The target is short form salivary protein D7R3 from Anopheles gambiae.

Target sequence: RQEETVEECERNIPASLKGRVCELRQYTPVQGKDMDSHMQCVLEVLGFVEDNGELVFQELLGVLKMVDPDGDHASSMKKCNAEAEKVDTSSKANTFYTCFLGTSSAQAFKYAVDYVELLRAGKLDMGTTFNAGQVSALMKQIDDGLCN

Starting minibinder sequence: VPYAERTPEQKEARREDRRQFRRRLRQASIDIIRENYPDNEELQEIADFLEANPDKTLPPIFSFMALVEALR

This is the structural model for those sequences.
């Protein structure tokens, strides 16, 4: 049985985004239905949204607390979840993503996404707690191999 | 293949994959407690609870992992 990863979402990325995977890995927000579909796949695989785009609040908050325990992430999450509640199910994940990258929690969010991606891909052992230097170095190595 | 075209069986398979991932993280946390904190009675009781309740919905596993590290 194959474990689903962010790489699988990228392998099936909509055609309009196919040449932009490296740009998207730098957390560049993009509007549109194809990006909505891609971000639904990514955030769902990471466990941060359900298959209907609804935020799994405690899952994301848990990772944010691990990567940045002093931040007020719940407030940023509530704000961006309120934005996501206003849009169609298919757009909820990308709406939350775009909003949250504009908050004070943005850096913690990028760390959280990178860290969980590495755990799901088997590039960090399951017992590894978050370390910013380790996660950044591994992601740079992966991205350099994909993008350069 | 667009996400919206997945069958109910494919959607359930993704949900099960996420549950199994959480179970593996839980087991890793239990293993850390057993190996590194054998004399901490509170942590051993938490590990016992987690072992006895493998499919029960629990607090976010990543917050739990951070707490275990903080108690070293």
């Amino acid at each position: 049985r194959q474990e689903e990863t962010v790489e699988e979402c990228e392998r099936n990325i909509p055609a309009s985004l196919k040449g932009r995977v490296c740009e998207l890995r730098q957390y560049t927000p993009v509007q549109g239905k194809d990006m909505d579909s891609h971000m639904q796949c990514v955030l769902e695989v990471l466990g941060f949204v359900e298959d209907n785009g609804e935020l799994v609040f405690q899952e994301l908050l848990g990772v944010l607390k691990m990567v940045d325990p002093d931040g007020d992430h719940a407030s940023s999450m509530k704000k961006c979840n309120a934005e996501a509640e206003k849009v169609d199910t298919s757009s909820k994940a990308n709406t939350f993503y775009t909003c949250f990258l504009g908050t004070s929690s943005a850096q913690a969010f990028k760390y959280a996404v990178d860290y969980v991606e590495l755990l799901r891909a088997g590039k960090l052992d399951m017992g590894t707690t978050f370390n910013a230097g380790q996660v950044s170095a591994l992601m740079k190595q992966i991205d350099d191999g994909l993008c350069n | 293949v667009p996400y919206a075209e997945r069958t109910p069986e494919q959607k359930e398979a993704r949900r099960e994959d996420r549950r199994q991932f959480r179970r593996r993280l839980r087991q890793a946390s239990i293993d850390i407690i057993r190996e590194n904190y054998p004399d901490n009675e509170e942590l051993q009781e938490i590990a016992d609870f987690l072992e006895a309740n493998p499919d029960k919905t629990l607090p976010p596993i990543f917050s739990f992992m951070a707490l275990v590290e903080a108690l070293r």

Every structure and outcome here reflects a computed prediction of the interface, and none comes from a laboratory measurement.

Binder Q20 has no steady contact, while F62 nestles against target G62, V63, M66, Y115, V116 and L119. Does Q20L+F62L disrupt the binder's association with the target? Yes, predicted association suffers, and the starting design remains the incumbent. The candidate cannot be placed reliably on the target. Leucine may fill this largely hydrophobic pocket less well than an aromatic ring, although Q20L could also be responsible.

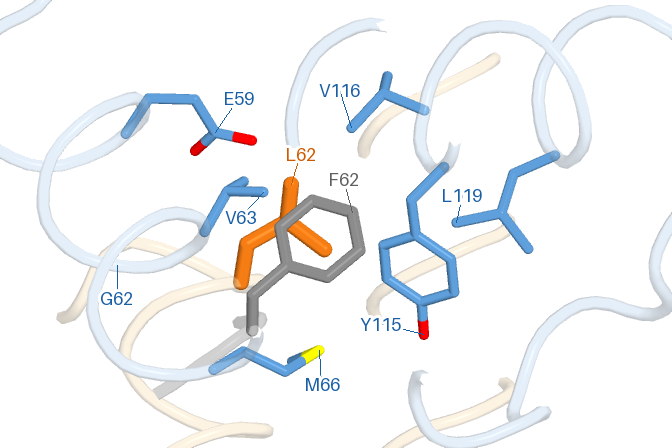
F62L is shown among target E59, G62, V63, M66, Y115, V116 and L119, with the old side chain gray, the new one orange and target residues blue. The close-ups each come from a single predicted structure, whose polar contacts are dashed; the description keeps to bonds found in a majority of the models.

Neither A4 nor L58 of the binder touches the target consistently. Is binding up, down or flat after A4L+L58M? Flat, in the prediction, so neither change is kept. L4 reaches target Q40, T89 and S90, and M58 finds no partner. Binder Y3 stops packing against target Q40 and E44, so the loop may simply trade one contact for another.

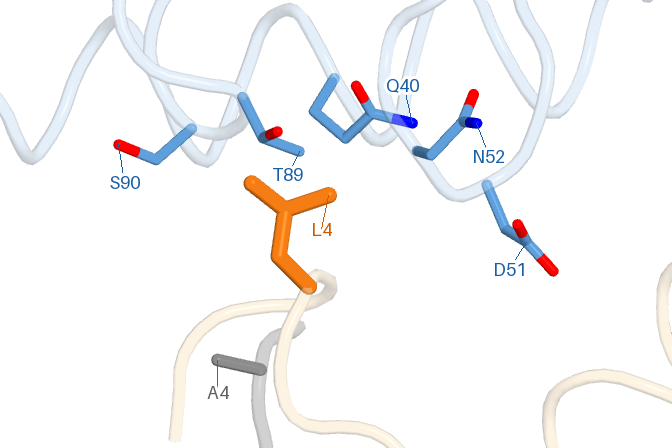
A4L is shown with target Q40, D51, N52, T89 and S90.

Binder D17 lies against the like-charged target E3 and forms a salt bridge with target R120, while A66 rests on target M66. Would D17E+A66L outcompete the incumbent? No, it is predicted to lose and is dropped. No dependable bound arrangement emerges. Both changes add bulk without altering charge, which hints at a problem of fit.

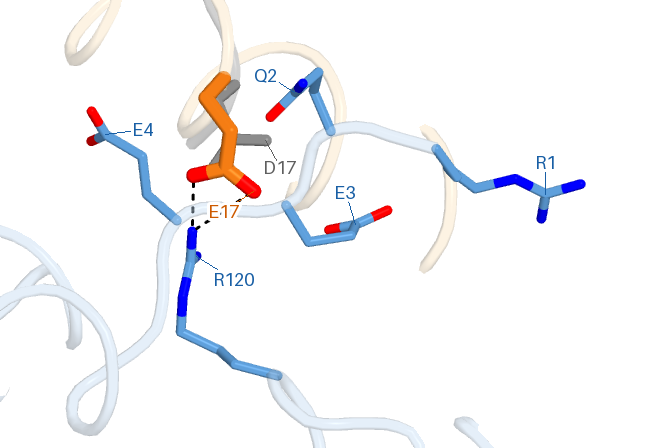
D17E is shown with target R1, Q2, E3, E4 and R120.

Binder K56, in a loop, and L58, in the third helix, both lack steady partners. Should K56L+L58M bind worse than the incumbent? No, it is expected to bind slightly better, and it becomes the incumbent. M58 lies against target E59 and hydrogen-bonds to it through the backbone, while L56 makes no lasting contact. The pair may help this stretch settle against the target, though L58M brings no gain when paired with A4L.

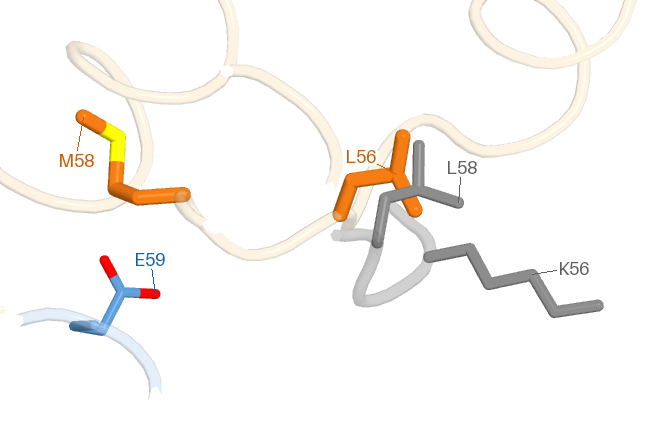
K56L+L58M is shown near target E59, with the old binder laid onto the new pose.

Binder Y3 touches target Q40, E44 and D51, with a hydrogen bond to E44. Binder D17 meets target E3, the backbone of E4 and the charge of R120. Should Y3T+D17R be considered a downgrade? Yes, a large predicted downgrade, so the incumbent stays. The complex is too uncertain to read, but arginine could repel target R120, and threonine probably lacks the reach of tyrosine.

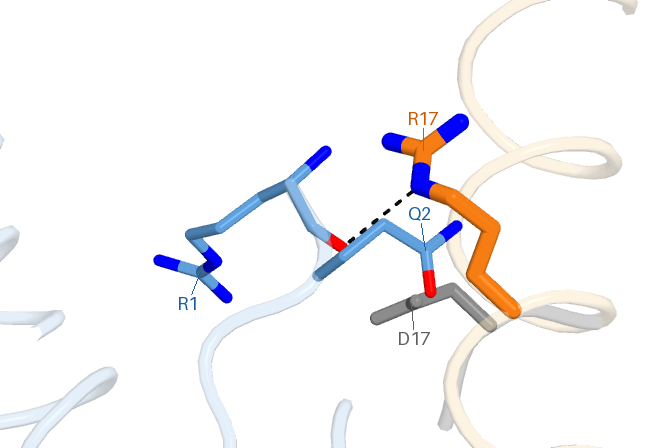
D17R is shown near target R1 and Q2, with the old binder laid onto the new pose.

Binder R22 grazes target E59, and F62 sits against target V63, M66, Y115 and L119. Does R22H+F62Y disrupt association? No, modelled association is essentially unaffected, and the incumbent holds. H22 hydrogen-bonds to target E59, while Y62 contacts target G62, V63 and M66. Keeping an aromatic ring may be why this candidate fares better than the one carrying F62L.

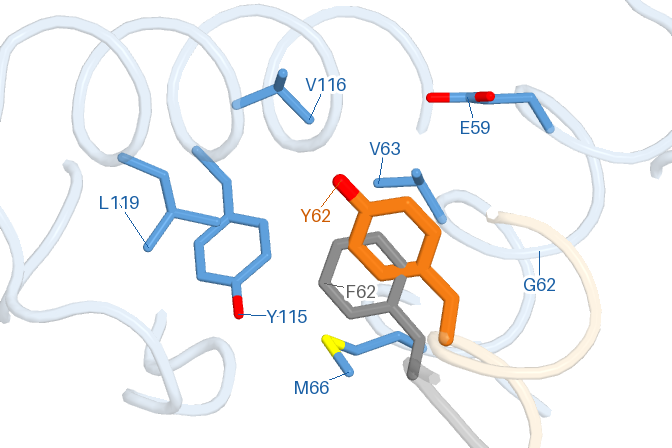
F62Y is shown among target G62, V63, M66, Y115, V116 and L119.

Binder P2 has no regular partner, whereas R18 touches target E44, hydrogen-bonds to the V49 backbone and pairs with E50. Up, down or flat: where does binding go after P2N+R18S? Down, by prediction, and the candidate is set aside. N2 only brushes target S37, and S18 scarcely reaches target R120. Serine plausibly lacks the length and charge to serve this acidic patch, though the two changes are not separated.

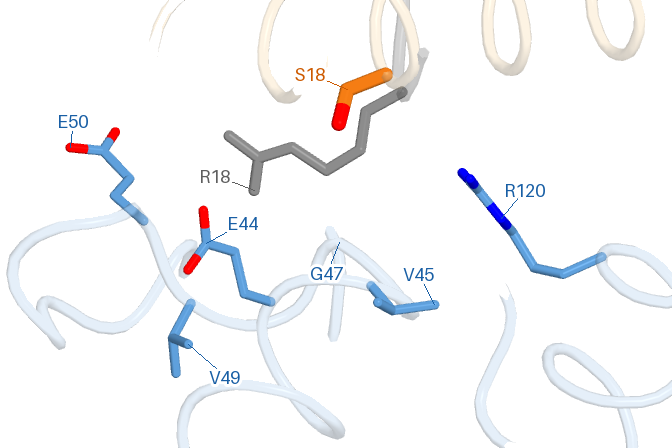
R18S is shown with target E44, V45, G47, V49, E50 and R120.

Binder M65 lies across target M66, G127 and T129, and binder E69 just reaches that same threonine. Would M65T+E69H outcompete the incumbent? Plausibly not; they are predicted to be evenly matched, and nothing is carried forward. T65 retains only target M66, while H69 touches target M66 and hydrogen-bonds to T129. The histidine may make up for what the shorter threonine gives away.

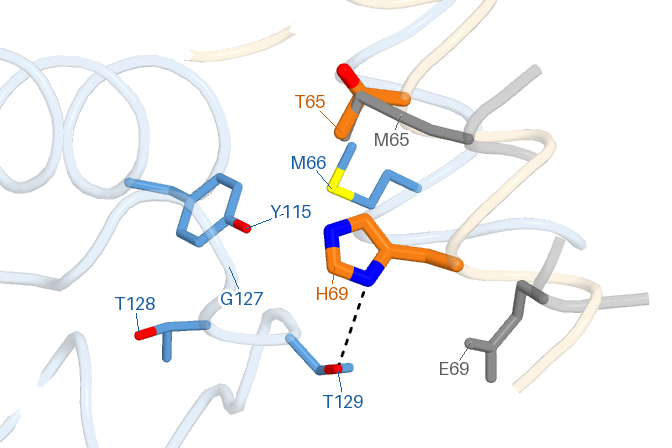
M65T+E69H is shown near target M66, G127 and T129, with the old binder laid onto the new pose.

Binder Q10 makes no stable contact, while D17 engages target E3, E4 and R120. Should Q10E+D17N bind worse than the incumbent? No, computed binding is about the same, so the incumbent remains. E10 is also unpartnered, and N17 hydrogen-bonds to target R120 and the backbones of Q2 and E4. A short polar side chain seems able to serve here even without a negative charge.

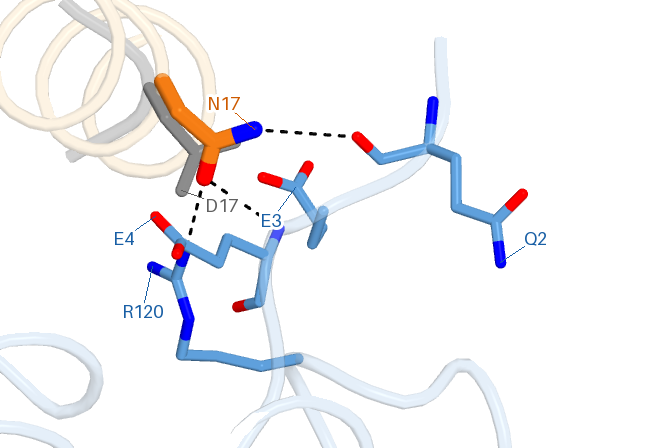
D17N is shown with target Q2, E3, E4 and R120.

Binder R24 forms a salt bridge with target E3, and P59 presses against target Q58, E59 and G62. Is R24Y+P59T a downgrade? Yes, the prediction is far worse, and both changes are discarded. With no trustworthy placement, contacts cannot explain the result. Tyrosine cannot replace the charge pair, and a branched threonine may sit poorly near the start of a helix.

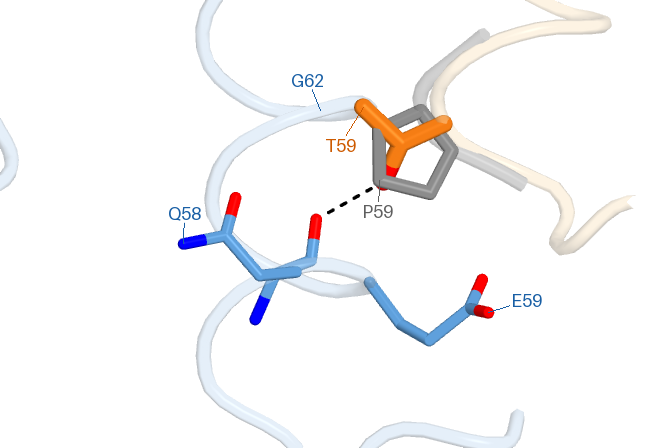
P59T is shown with target Q58, E59 and G62.

Binder A4 still lacks a steady partner, and P59 still meets target Q58, E59 and G62. Does A4L+P59A disrupt association? No, predicted association is greatly promoted, making this the incumbent. L4 has no consistent contact, but A59 lies against target E59 and hydrogen-bonds to it through the backbone. Binder T57 now bonds to that glutamate too. Unlike proline, alanine has a backbone NH to donate, and its small size may allow a closer approach than threonine would. That points toward P59A, although neither change is tested alone.

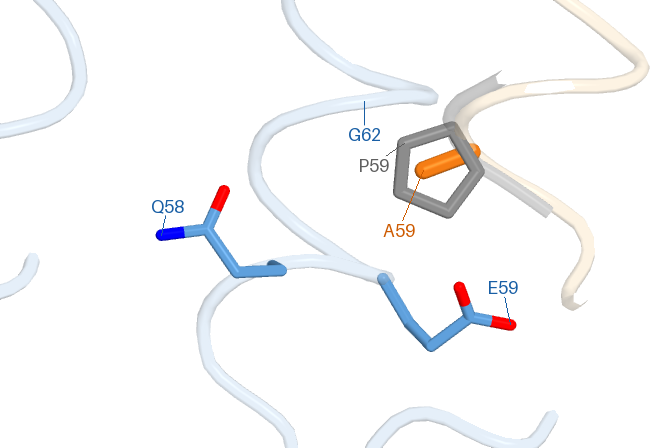
P59A is shown with target Q58, E59 and G62.

Binder D17 touches target E3 and E4 and pairs with R120, while T57 hydrogen-bonds to target E59. Is binding up, down or flat after D17Y+T57K? Sharply down, in the prediction, so the incumbent stays. Y17 keeps the contacts with target E3 and E4 but loses R120, and K57 hardly meets target E59. Losing two well-placed polar links is a likely cause, and lysine's opposite charge is evidently no guarantee of a salt bridge.

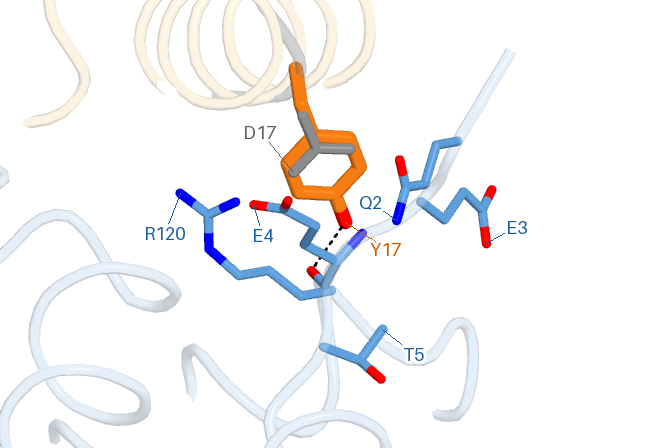
D17Y is shown with target Q2, E3, E4, T5 and R120.

Binder M58 contacts target E59, partly through a backbone hydrogen bond, and A66 skims target M66 and T129. Would M58L+A66E outcompete the incumbent? Plausibly not; the two look level as modelled, and the candidate is not kept. L58 preserves the contacts with target E59, and E66 leans on target M66. A backbone bond needs no particular side chain, which may explain the tolerance at binder position 58.

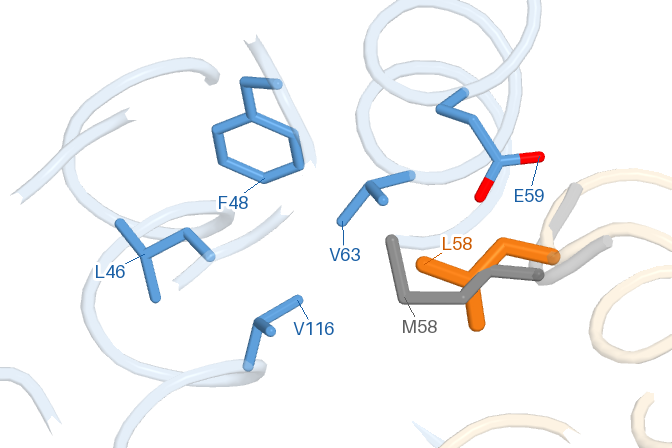
M58L is shown with target L46, F48, E59, V63 and V116.

Binder R24 pairs with target E3 and rests on M126, while E69 lightly touches target T129. Should R24I+E69L bind worse than the incumbent? Yes, it is expected to bind far worse and is dropped. I24 keeps target M126 but loses the salt bridge, and L69 settles on target T129. Both candidates that remove binder R24 fare very badly, suggesting that its charge matters, though each carries a second change.

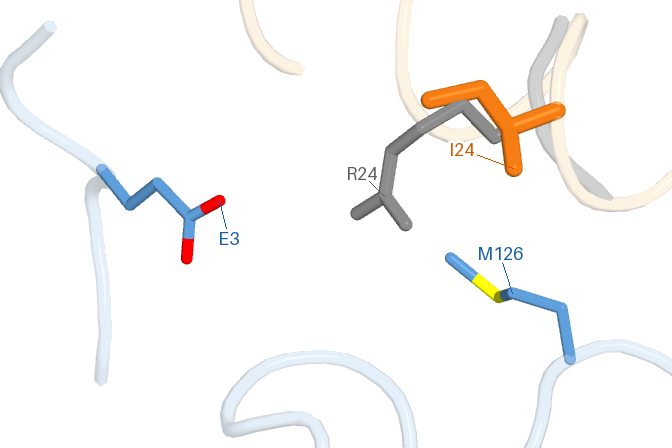
R24I is shown with target E3 and M126.

Binder D17 links target E3, E4 and R120, and L25 lies on target M126. Does D17K+L25F count as a downgrade? Yes, a large one by prediction, leaving the incumbent in place. F25 spreads over target L119, M126 and G127, but K17 merely touches target E4, without the hydrogen bond or salt bridge. The wider hydrophobic contact may be unable to offset those losses, or the ring may itself fit poorly.

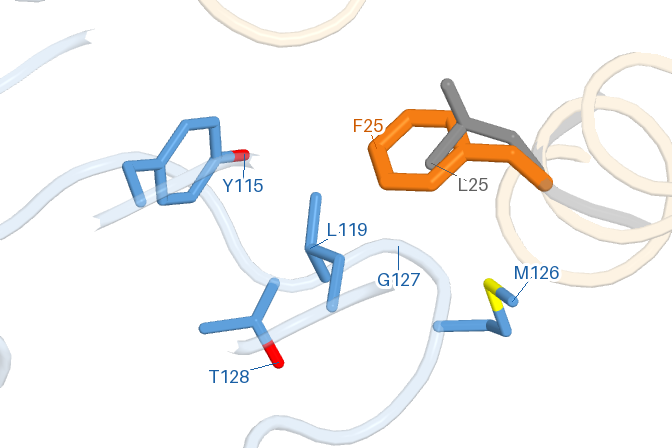
L25F is shown with target Y115, L119, M126, G127 and T128.

Binder P2 has no steady contact, and A66 only brushes target M66 and T129. Does P2S+A66Q disrupt association? No, predicted association is promoted, and both changes are kept. S2 grazes target S37, and Q66 lies against target M66. Binder Y3 regains its hydrogen bond to target E44, and binder L4 meets target Q40. A more flexible loop and a longer side chain at position 66 could each contribute.

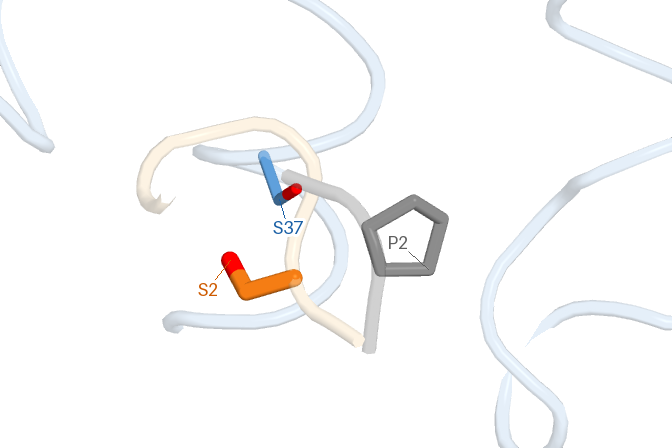
P2S is shown near target S37, with the old binder laid onto the new pose.

The best design overall carries P2S+A4L+K56L+L58M+P59A+A66Q. It is predicted to bind far better than the start, with a confidently modelled interface.

Final sequence: VSYLERTPEQKEARREDRRQFRRRLRQASIDIIRENYPDNEELQEIADFLEANPDLTMAPIFSFMQLVEALR

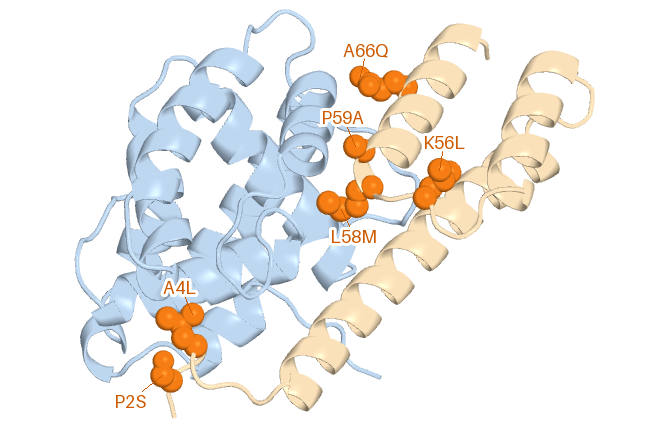
The final complex is shown with the target pale blue, the binder pale orange and the side chains that differ from the start as orange spheres.

The predictions favor a binder whose first helix answers the target's acidic surface with long, positive side chains: R14 at target E4, R15 at D51, R18 at E44 or E50, and R24 at E3. Binder Y3 and R6 also engage target E44 from the preceding loop. Position 17 appears to need a short polar residue, aspartate or asparagine, facing target R120.

Hydrophobic contact comes from binder F21, L25 and A28 around target M126, and from an aromatic residue at position 62 beside target V63 and M66. Target E59 is best met by binder T57 and the backbone at positions 58 and 59, with alanine favored at 59. Binder positions 65 and 69 tolerate some polar replacements, and glutamine suits position 66.

Since every change comes paired, the cautions are inferences: avoid longer or positive residues at binder position 17, removal of the arginines at 18 and 24, lysine at 57, threonine at 3 or 59, and loss of the ring at 62. Added hydrophobic contact is not favored when it comes at the cost of the polar anchors.